A surface that mixes greasy and charged side chains poses a chemical problem: a binder has to cover the hydrophobic parts without stranding polar groups away from water. Here that surface is a mostly helical patch on an HNH nuclease domain-containing protein from an unclassified Frankia, and the binder is a two-helix miniprotein. All structures and effects on binding below come from computation, not experiment.

Target: MTTETLTRPGKRSGAKVPRVKVCECGRKHYRWGSLCDSCAWNQLPLNERRARTKAKVTIRNARIAENGGRGVSKKELKEIRESGPCGYCGAKATETDHVHGLAAGGRDTADNIIPVCQHCSRSKGARSLLIWNRWDLVCRALVMNVPAVQRELARISGEIQDEVPAAA

Starting binder: MSDEERRRRRRDKLEEFFDENDPFMEEFQKMLQDYKKRKGKGLSDKERRRYIREMLKLMMSFAREMRRALDKIMRR

Predicted starting complex, target first:
């Protein structure tokens, strides 16, 4: 064992005091490093930004094709985004979320997509509901009868049950 | 009462309900912390899946009861 039992760098400062940094652009942020997400992105050469965007789109489209379903249009996404408040926390929705993430096998279909606020979107990212670990928000979505969340939890429950012998 | 005032009252009731029921989520968080501790000690895959199943079952049951309570409040 190393000297980590005497000192634990991860526990020393992060538990009780917010780590707010100020980017060169004046924005407050919590990223590692001195720059906010926007400034860090903009420092990349244009060809690198274009290459990264293209790679993300290619991977996303491959996952949509692999997972089945035809995908949703920009018009459909706008309609979902405007259909109500954030399905997780109830704040104003500005984005959409695949409740069953594409990387995990989720389909790009309207029954898997809900309106979300920026905070929930950034917090969850592409994580599954189990990995996201925001059970307070998942429970709230269940209380509010958000269908995509109900279906995803039922799907997860079925996967766990399939590994138990003899379903009679 | 105007439609706008009715919507505002409904929104306020929802926020009050969730504020008053936040302590119910404390039990879920304690269970998740206990699972994390046991996972660190070497749960088998079978034990881990059973534990997750029971957590999901508890959460869905809890949400169902909260929904029933919410429906009573919003009906009034």
């Amino acid at each position: 064992m190393t000297t980590e039992t005497l000192t634990r760098p991860g526990k020393r400062s992060g538990a009780k005091v917010p780590r707010v940094k100020v980017c060169e652009c004046g924005r407050k942020h919590y990223r590692w490093g001195s720059l906010c997400d926007s400034c860090a992105w903009n420092q990349l050469p244009l060809n690198e930004r274009r290459a990264r965007t293209k790679a993300k789109v290619t991977i996303r489209n491959a996952r949509i094709a692999e997972n089945g379903g035809r995908g949703v249009s920009k018009k459909e996404l706008k309609e979902i985004r405007e259909s109500g408040p954030c399905g997780y926390c109830g704040a104003k929705a500005t984005e959409t979320d695949h409740v069953h993430g594409l990387a995990a096998g989720g389909r790009d279909t309207a029954d898997n997509i809900i309106p979300v606020c920026q905070h929930c979107s950034r917090s969850k990212g592409a994580r599954s509901l189990l990995i996201w670990n925001r059970w307070d928000l998942v429970c709230r979505a269940l209380v509010m009868n958000v269908p995509a969340v109900q279906r995803e939890l039922a799907r997860i429950s079925g996967e766990i049950q399939d590994e138990v012998p003899a379903a009679a | 009462m105007s439609d706008e005032e009715r919507r505002r009252r409904r929104r306020d009731k929802l926020e009050e309900f969730f504020d008053e029921n936040d302590p119910f989520m404390e039990e879920f968080q304690k269970m998740l912390q206990d699972y994390k501790k046991r996972k660190g000690k070497g749960l088998s895959d079978k034990e881990r899946r059973r534990y997750i199943r029971e957590m999901l079952k508890l959460m869905m049951s809890f949400a169902r009861e909260m929904r029933r309570a919410l429906d009573k409040i919003m009906r009034r």

Residues numbered above 76 belong to the target, and the others mentioned are the binder's. Each design is built on and compared with the reference, the best design so far.

## Design 1: Along the first helix

With leucine in place of Arg9 and Asn21, and arginine in place of Pro23, computed binding goes down. None of the original residues holds a steady contact, and Leu21 only grazes Val143. Elsewhere, packing on Trp135 and Cys139 grows, but Leu14 loses Met144 and Phe18 loses Val143, which may be the cost.

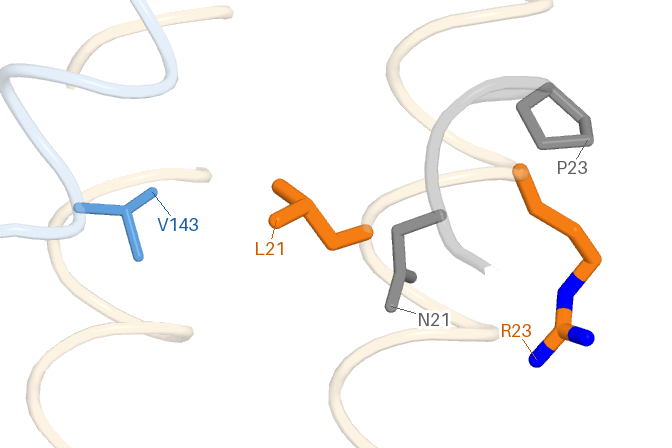
Leucine at 21 and arginine at 23 with target Val143; close-ups show old side chains gray, new ones orange and target residues blue. Throughout, dashed lines are the polar contacts of just the one model drawn; the text follows the consensus of the predictions, so the two can differ.

## Design 2: Rings and an acid

Tyrosine in place of Phe17, phenylalanine in place of Leu56 and aspartate in place of Ala63 are together predicted to be very damaging. No reliable pose emerges. Leu56 lies against Trp135 in the reference and Ala63 against Leu142, so extra bulk or charge may suit these hydrophobic spots poorly.

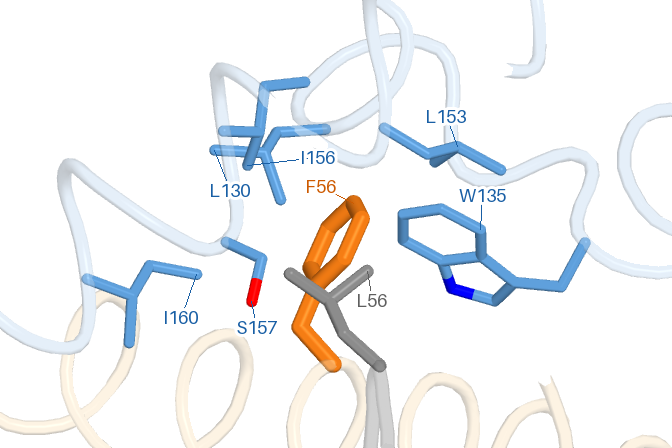
Phenylalanine at 56 with target Trp135, Leu153 and Ile160.

## Design 3: Two lysines and a methionine

Alanine goes in place of Lys39, and leucine in place of Lys46 and Met59. The modelled interaction gets stronger. Neither lysine has a steady partner, whereas Leu46 reaches Val164. Leu59 keeps Trp135 and Leu142 and adds Cys139, though Val138 and Leu153 drop away in this model. A branched, less flexible side chain plausibly suits this hydrophobic patch, but no change is tested alone. All three carry into the new reference.

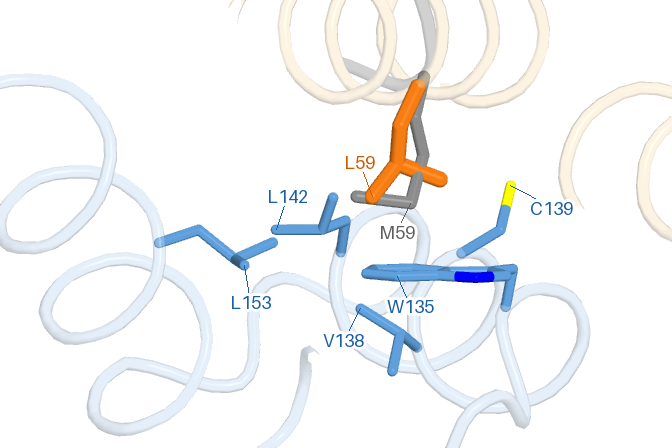
Leucine at 59 among target Trp135, Val138, Cys139, Leu142 and Leu153.

## Design 4: Proline and lysine

Proline in place of Phe17, with lysine in place of Arg49, sends computed binding sharply down. The binder cannot be placed with confidence. Phe17 only brushes Val143, but proline can disrupt its helix. Lysine keeps the charge while perhaps losing arginine's fit against Glu163.

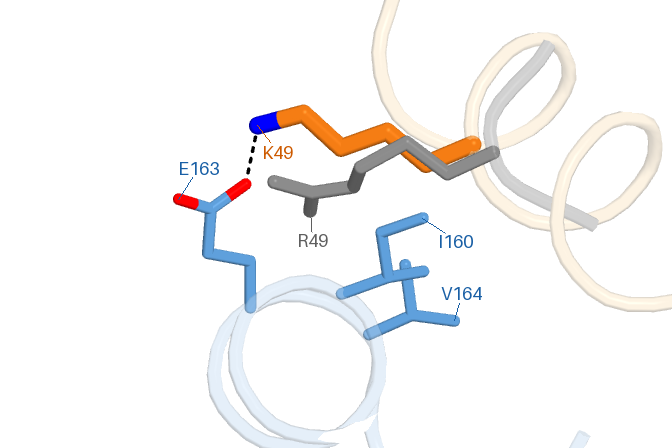
Lysine at 49 with target Ile160, Glu163 and Val164.

## Design 5: Two leucines and an arginine

The modelled interaction gets much weaker with glutamate in place of Leu32, alanine in place of Leu56 and methionine in place of Arg67. The pose is uncertain. Both leucines cover Trp135 in the reference, a job ill suited to an acid or a lone methyl group. Methionine also cannot reproduce Arg67's hydrogen bond to the Val143 backbone.

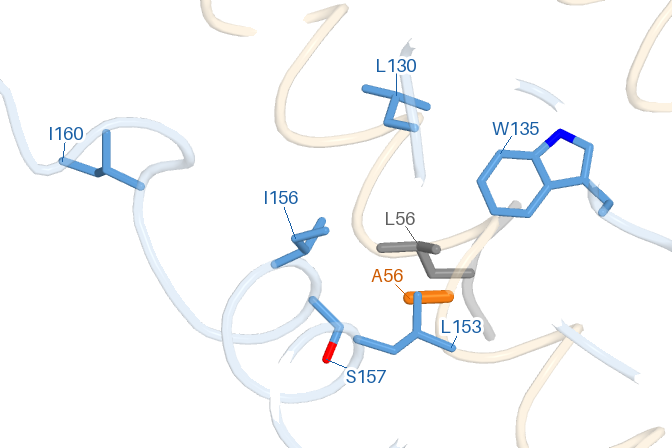
Alanine at 56 with target Trp135, Leu153 and Ile160.

## Design 6: Positions 46 and 63

Methionine in place of Leu46 and glutamate in place of Ala63 make computed binding fall steeply. Met46 lets go of Val164, and Phe18 loses Val143. Glu63 touches both Leu142 and Val143, and Arg67 gains hydrogen bonds, but a charge against hydrophobic side chains probably costs more than these return.

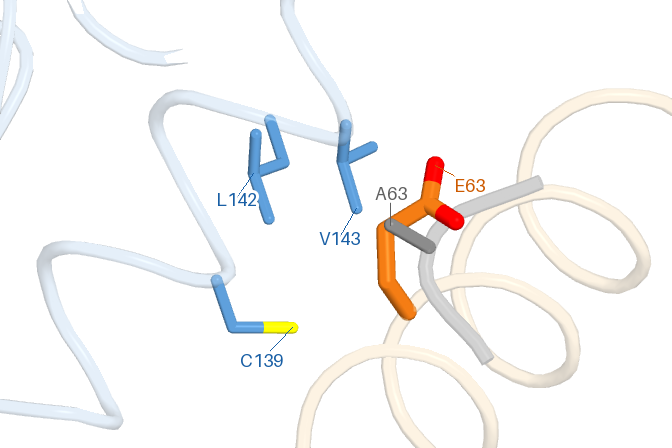
Glutamate at 63 with target Cys139, Leu142 and Val143.

## Design 7: Beside the target's tryptophan

Asparagine in place of Gln29 and methionine in place of Leu32 are predicted to be advantageous. Gln29 hydrogen-bonds to the backbones of Asn133, Trp135 and Asp136; the shorter Asn29 keeps only the Trp135 bond. Met32 stays on Trp135, Phe28 joins it, and Gln33 bonds to the Asn133 backbone. Leu56 loses Trp135 and Met66 loses Val143, but the first helix may sit better overall. Both changes enter the reference.

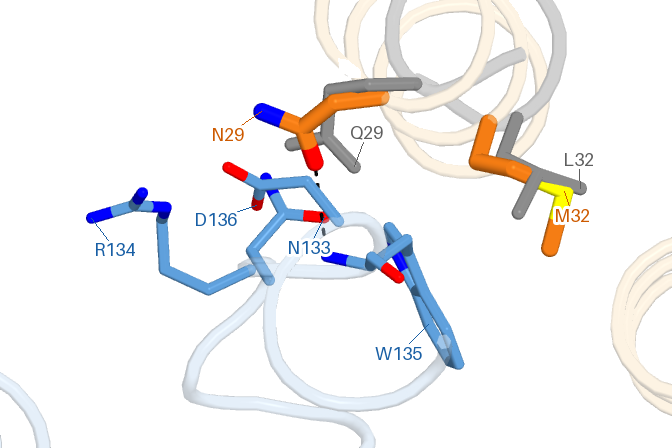
Asparagine at 29 and methionine at 32 with target Asn133, Trp135 and Asp136.

## Design 8: Trading polarity

With methionine in place of Gln33, asparagine in place of Leu59 and leucine in place of Ala63, the modelled interaction weakens greatly. No convincing arrangement is found. In the reference, Leu59 nestles among Trp135, Val138, Cys139, Leu142 and Leu153, where an amide would probably lack partners. Met33 cannot make glutamine's hydrogen bond, and Leu63 may crowd Leu142.

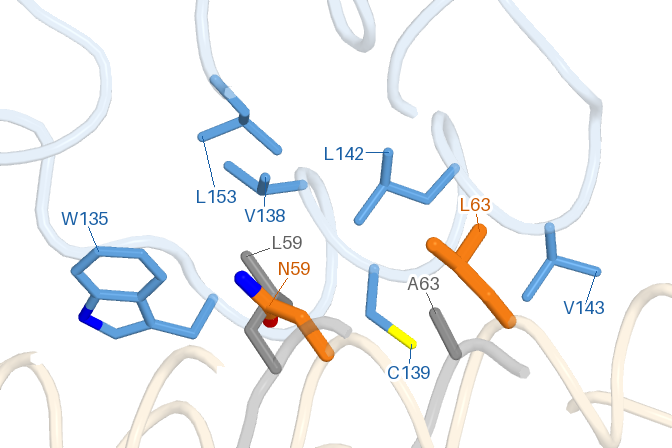
Asparagine at 59 and leucine at 63, laid onto the reference pose, with target Trp135, Leu142 and Val143.

## Design 9: The loop and second helix

Alanine in place of Lys41, asparagine in place of Arg49 and glutamate in place of Leu70 are predicted to do heavy damage. The model settles on no clear pose. Lys41, in the loop, has no steady contact to lose. Asparagine may be too short to span Ile160 and Glu163 as Arg49 does, and Glu70 puts charge near Val143 and Met144.

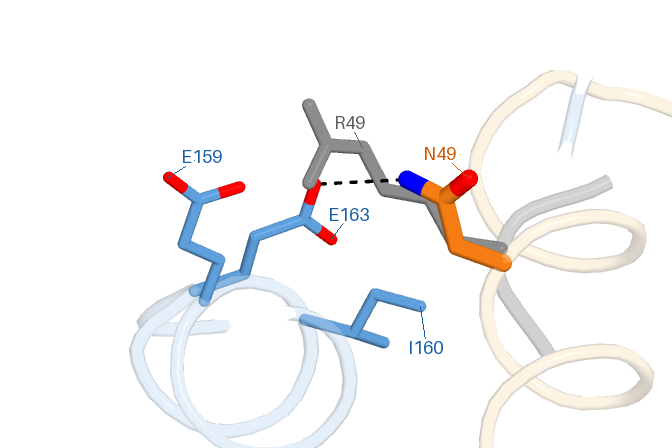
Asparagine at 49 with target Glu159, Ile160 and Glu163.

## Design 10: Like for like

Computed binding goes down with lysine in place of Arg53 and isoleucine in place of Leu58. Position 58 has no steady contact either way, while Lys53 trades a light touch on Ile160 and Val164 for Ser157. The binder shifts, restoring the contacts of Leu56 with Trp135 and Met66 with Val143. However, Arg49 loses both its partners and Met25 loses Arg140, which may outweigh that.

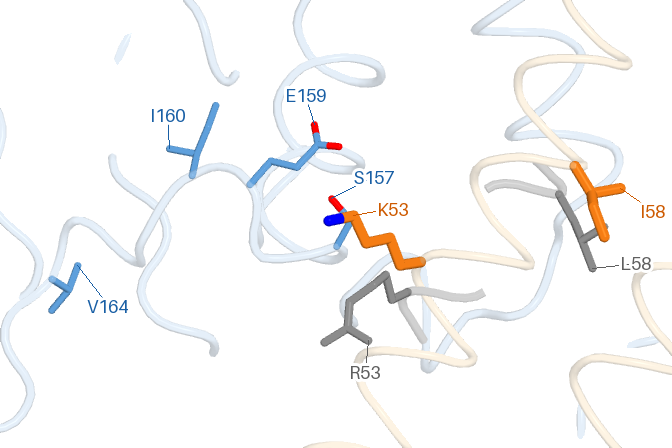
Lysine at 53 and isoleucine at 58 with target Ser157, Ile160 and Val164.

## Design 11: Positions 32 and 49

Leucine in place of Met32 and valine in place of Arg49 leave the modelled interaction far weaker. Leu32 still meets Trp135, but Val49 holds only Ile160, and the shifted pose separates Leu59 from Val138. Since leucine at 32 served in earlier references, the short, uncharged valine is the likelier cause.

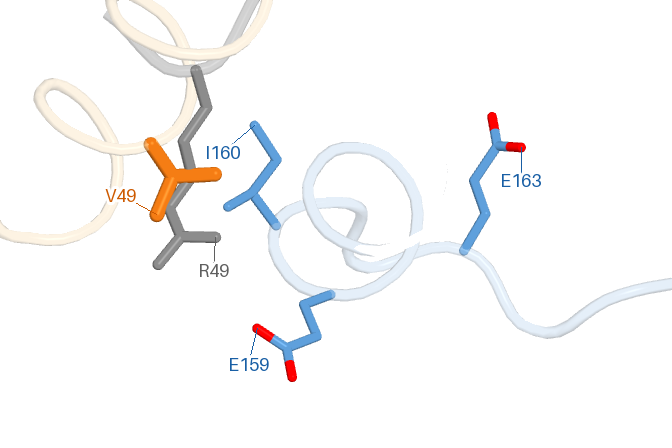
Valine at 49 with target Glu159, Ile160 and Glu163.

## Design 12: Two acids and a ring

Aspartate goes in place of Arg49, phenylalanine in place of Ala63 and glutamate in place of Leu70. Computed binding drops a long way, and no trustworthy pose remains. Asp49 could repel Glu163, and a phenyl ring may not fit where alanine meets Leu142.

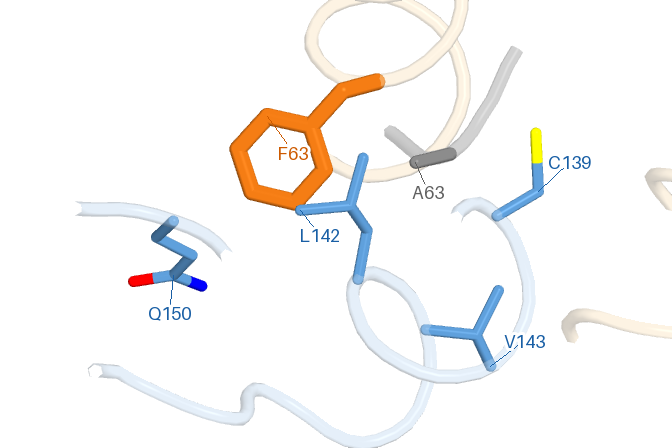
Phenylalanine at 63 with target Cys139, Leu142 and Val143.

## Design 13: Positions 15, 59 and 67

Lysine in place of Glu15, tyrosine in place of Leu59 and glutamine in place of Arg67 are predicted to be severely damaging. The binder's placement is unresolved. Lys15 would turn a salt bridge with Arg140 into repulsion, tyrosine may overfill leucine's niche, and glutamine may fall short of the Val143 backbone.

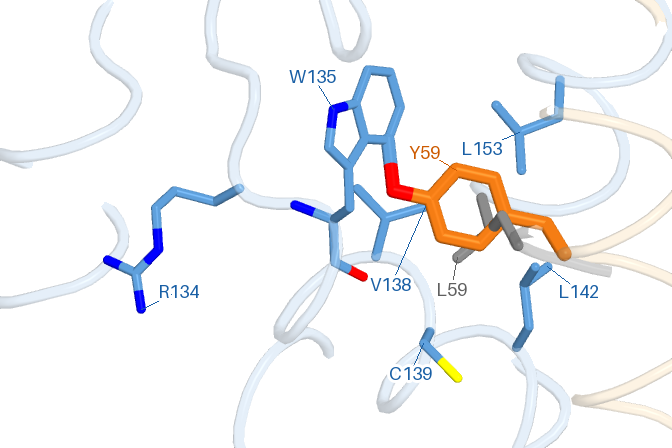
Tyrosine at 59 among target Trp135, Val138, Cys139, Leu142 and Leu153.

## Design 14: A tryptophan for the binder

Tryptophan in place of Met25, leucine in place of Met32 and threonine in place of Lys36 are predicted to be tolerated, with binding about level. The binder shifts: Trp25 gains Trp135 but loses Arg140, Leu32 only skims Trp135, and Lys36's bond to the Leu130 backbone disappears. Phe18 leaves Val143 and Met144, while Arg11 finds the backbones of Cys86 and Gly87. Gains and losses seem to cancel, and the reference stays.

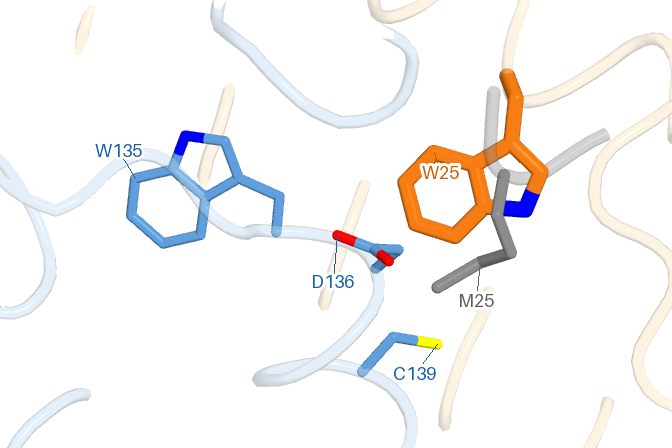
Tryptophan at 25 with target Trp135, Asp136 and Cys139, the old binder laid onto the new pose.

## Design 15: Along the second helix

The modelled interaction gets weaker with tyrosine in place of Arg49, isoleucine in place of Met55 and methionine in place of Leu56. Ile55 keeps Trp135, and position 56 swaps Ser157 for Leu153. Tyr49 meets Val164 instead of Ile160 and Glu163, perhaps the costliest exchange.

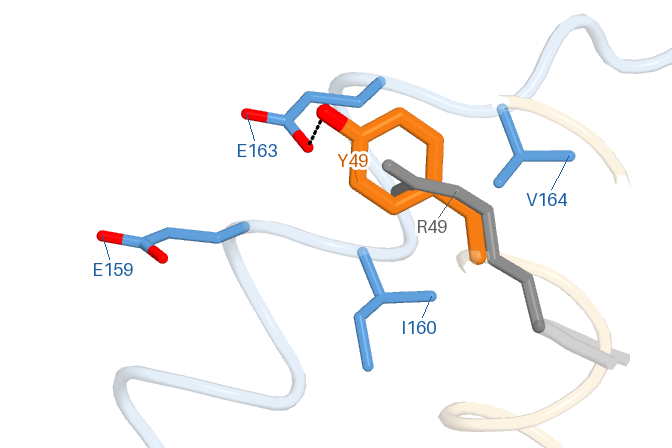
Tyrosine at 49 with target Ile160, Glu163 and Val164.

## Design 16: Positions 25, 59 and 67

Tyrosine in place of Met25, glutamate in place of Leu59 and alanine in place of Arg67 bring computed binding far down. No dependable pose results. Glu59 would bury a charge among hydrophobic residues, and Ala67 cannot hydrogen-bond to Val143 through its side chain. Tyr25 is less suspect, since tryptophan was accommodated there.

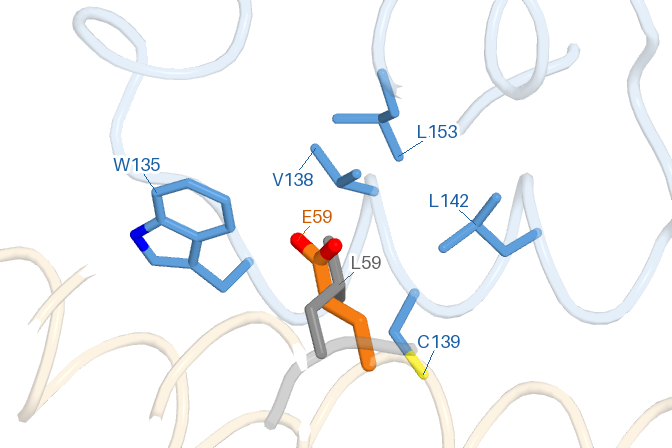
Glutamate at 59, laid onto the reference pose, with target Trp135, Val138, Leu142 and Leu153.

## What this target wants

Design 7 is the best overall, with a confidently modelled interface and far stronger predicted binding than the start. It carries Asn29, Met32, Ala39, Leu46 and Leu59.

Final binder: MSDEERRRRRRDKLEEFFDENDPFMEEFNKMMQDYKKRAGKGLSDLERRRYIREMLKLLMSFAREMRRALDKIMRR

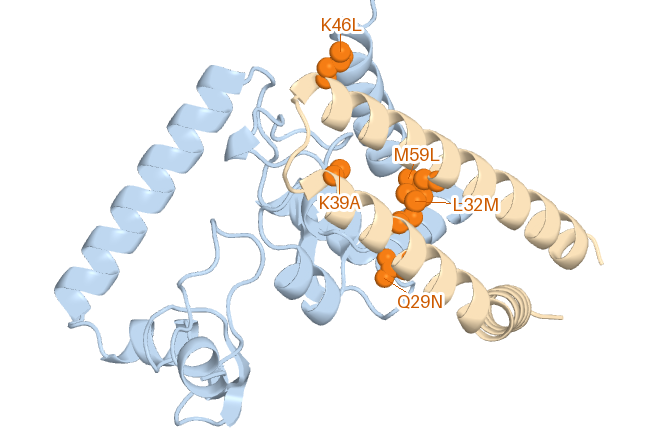
The final complex, target pale blue and binder pale orange, with side chains that differ from the start as orange spheres.

Because changes always came in groups, the preferences at single positions are inferences. The predictions favor a hydrophobic center: leucine at 59 between Trp135 and Leu142, small alanine at 63, and nonpolar side chains at 28, 32 and 55 around Trp135. Leu14 and Phe18 extend this cover to Val143 and Met144, and Ile52 to Leu130 and Ile160.

Around the rim, they favor arginine at 49 against Ile160 and Glu163, glutamate at 15 opposite Arg140, and side chains at 29, 33, 36 and 67 that hydrogen-bond to the target's backbone. They disfavor polar or aromatic residues at 59, anything larger than alanine at 63, and replacing Arg49 or Arg67.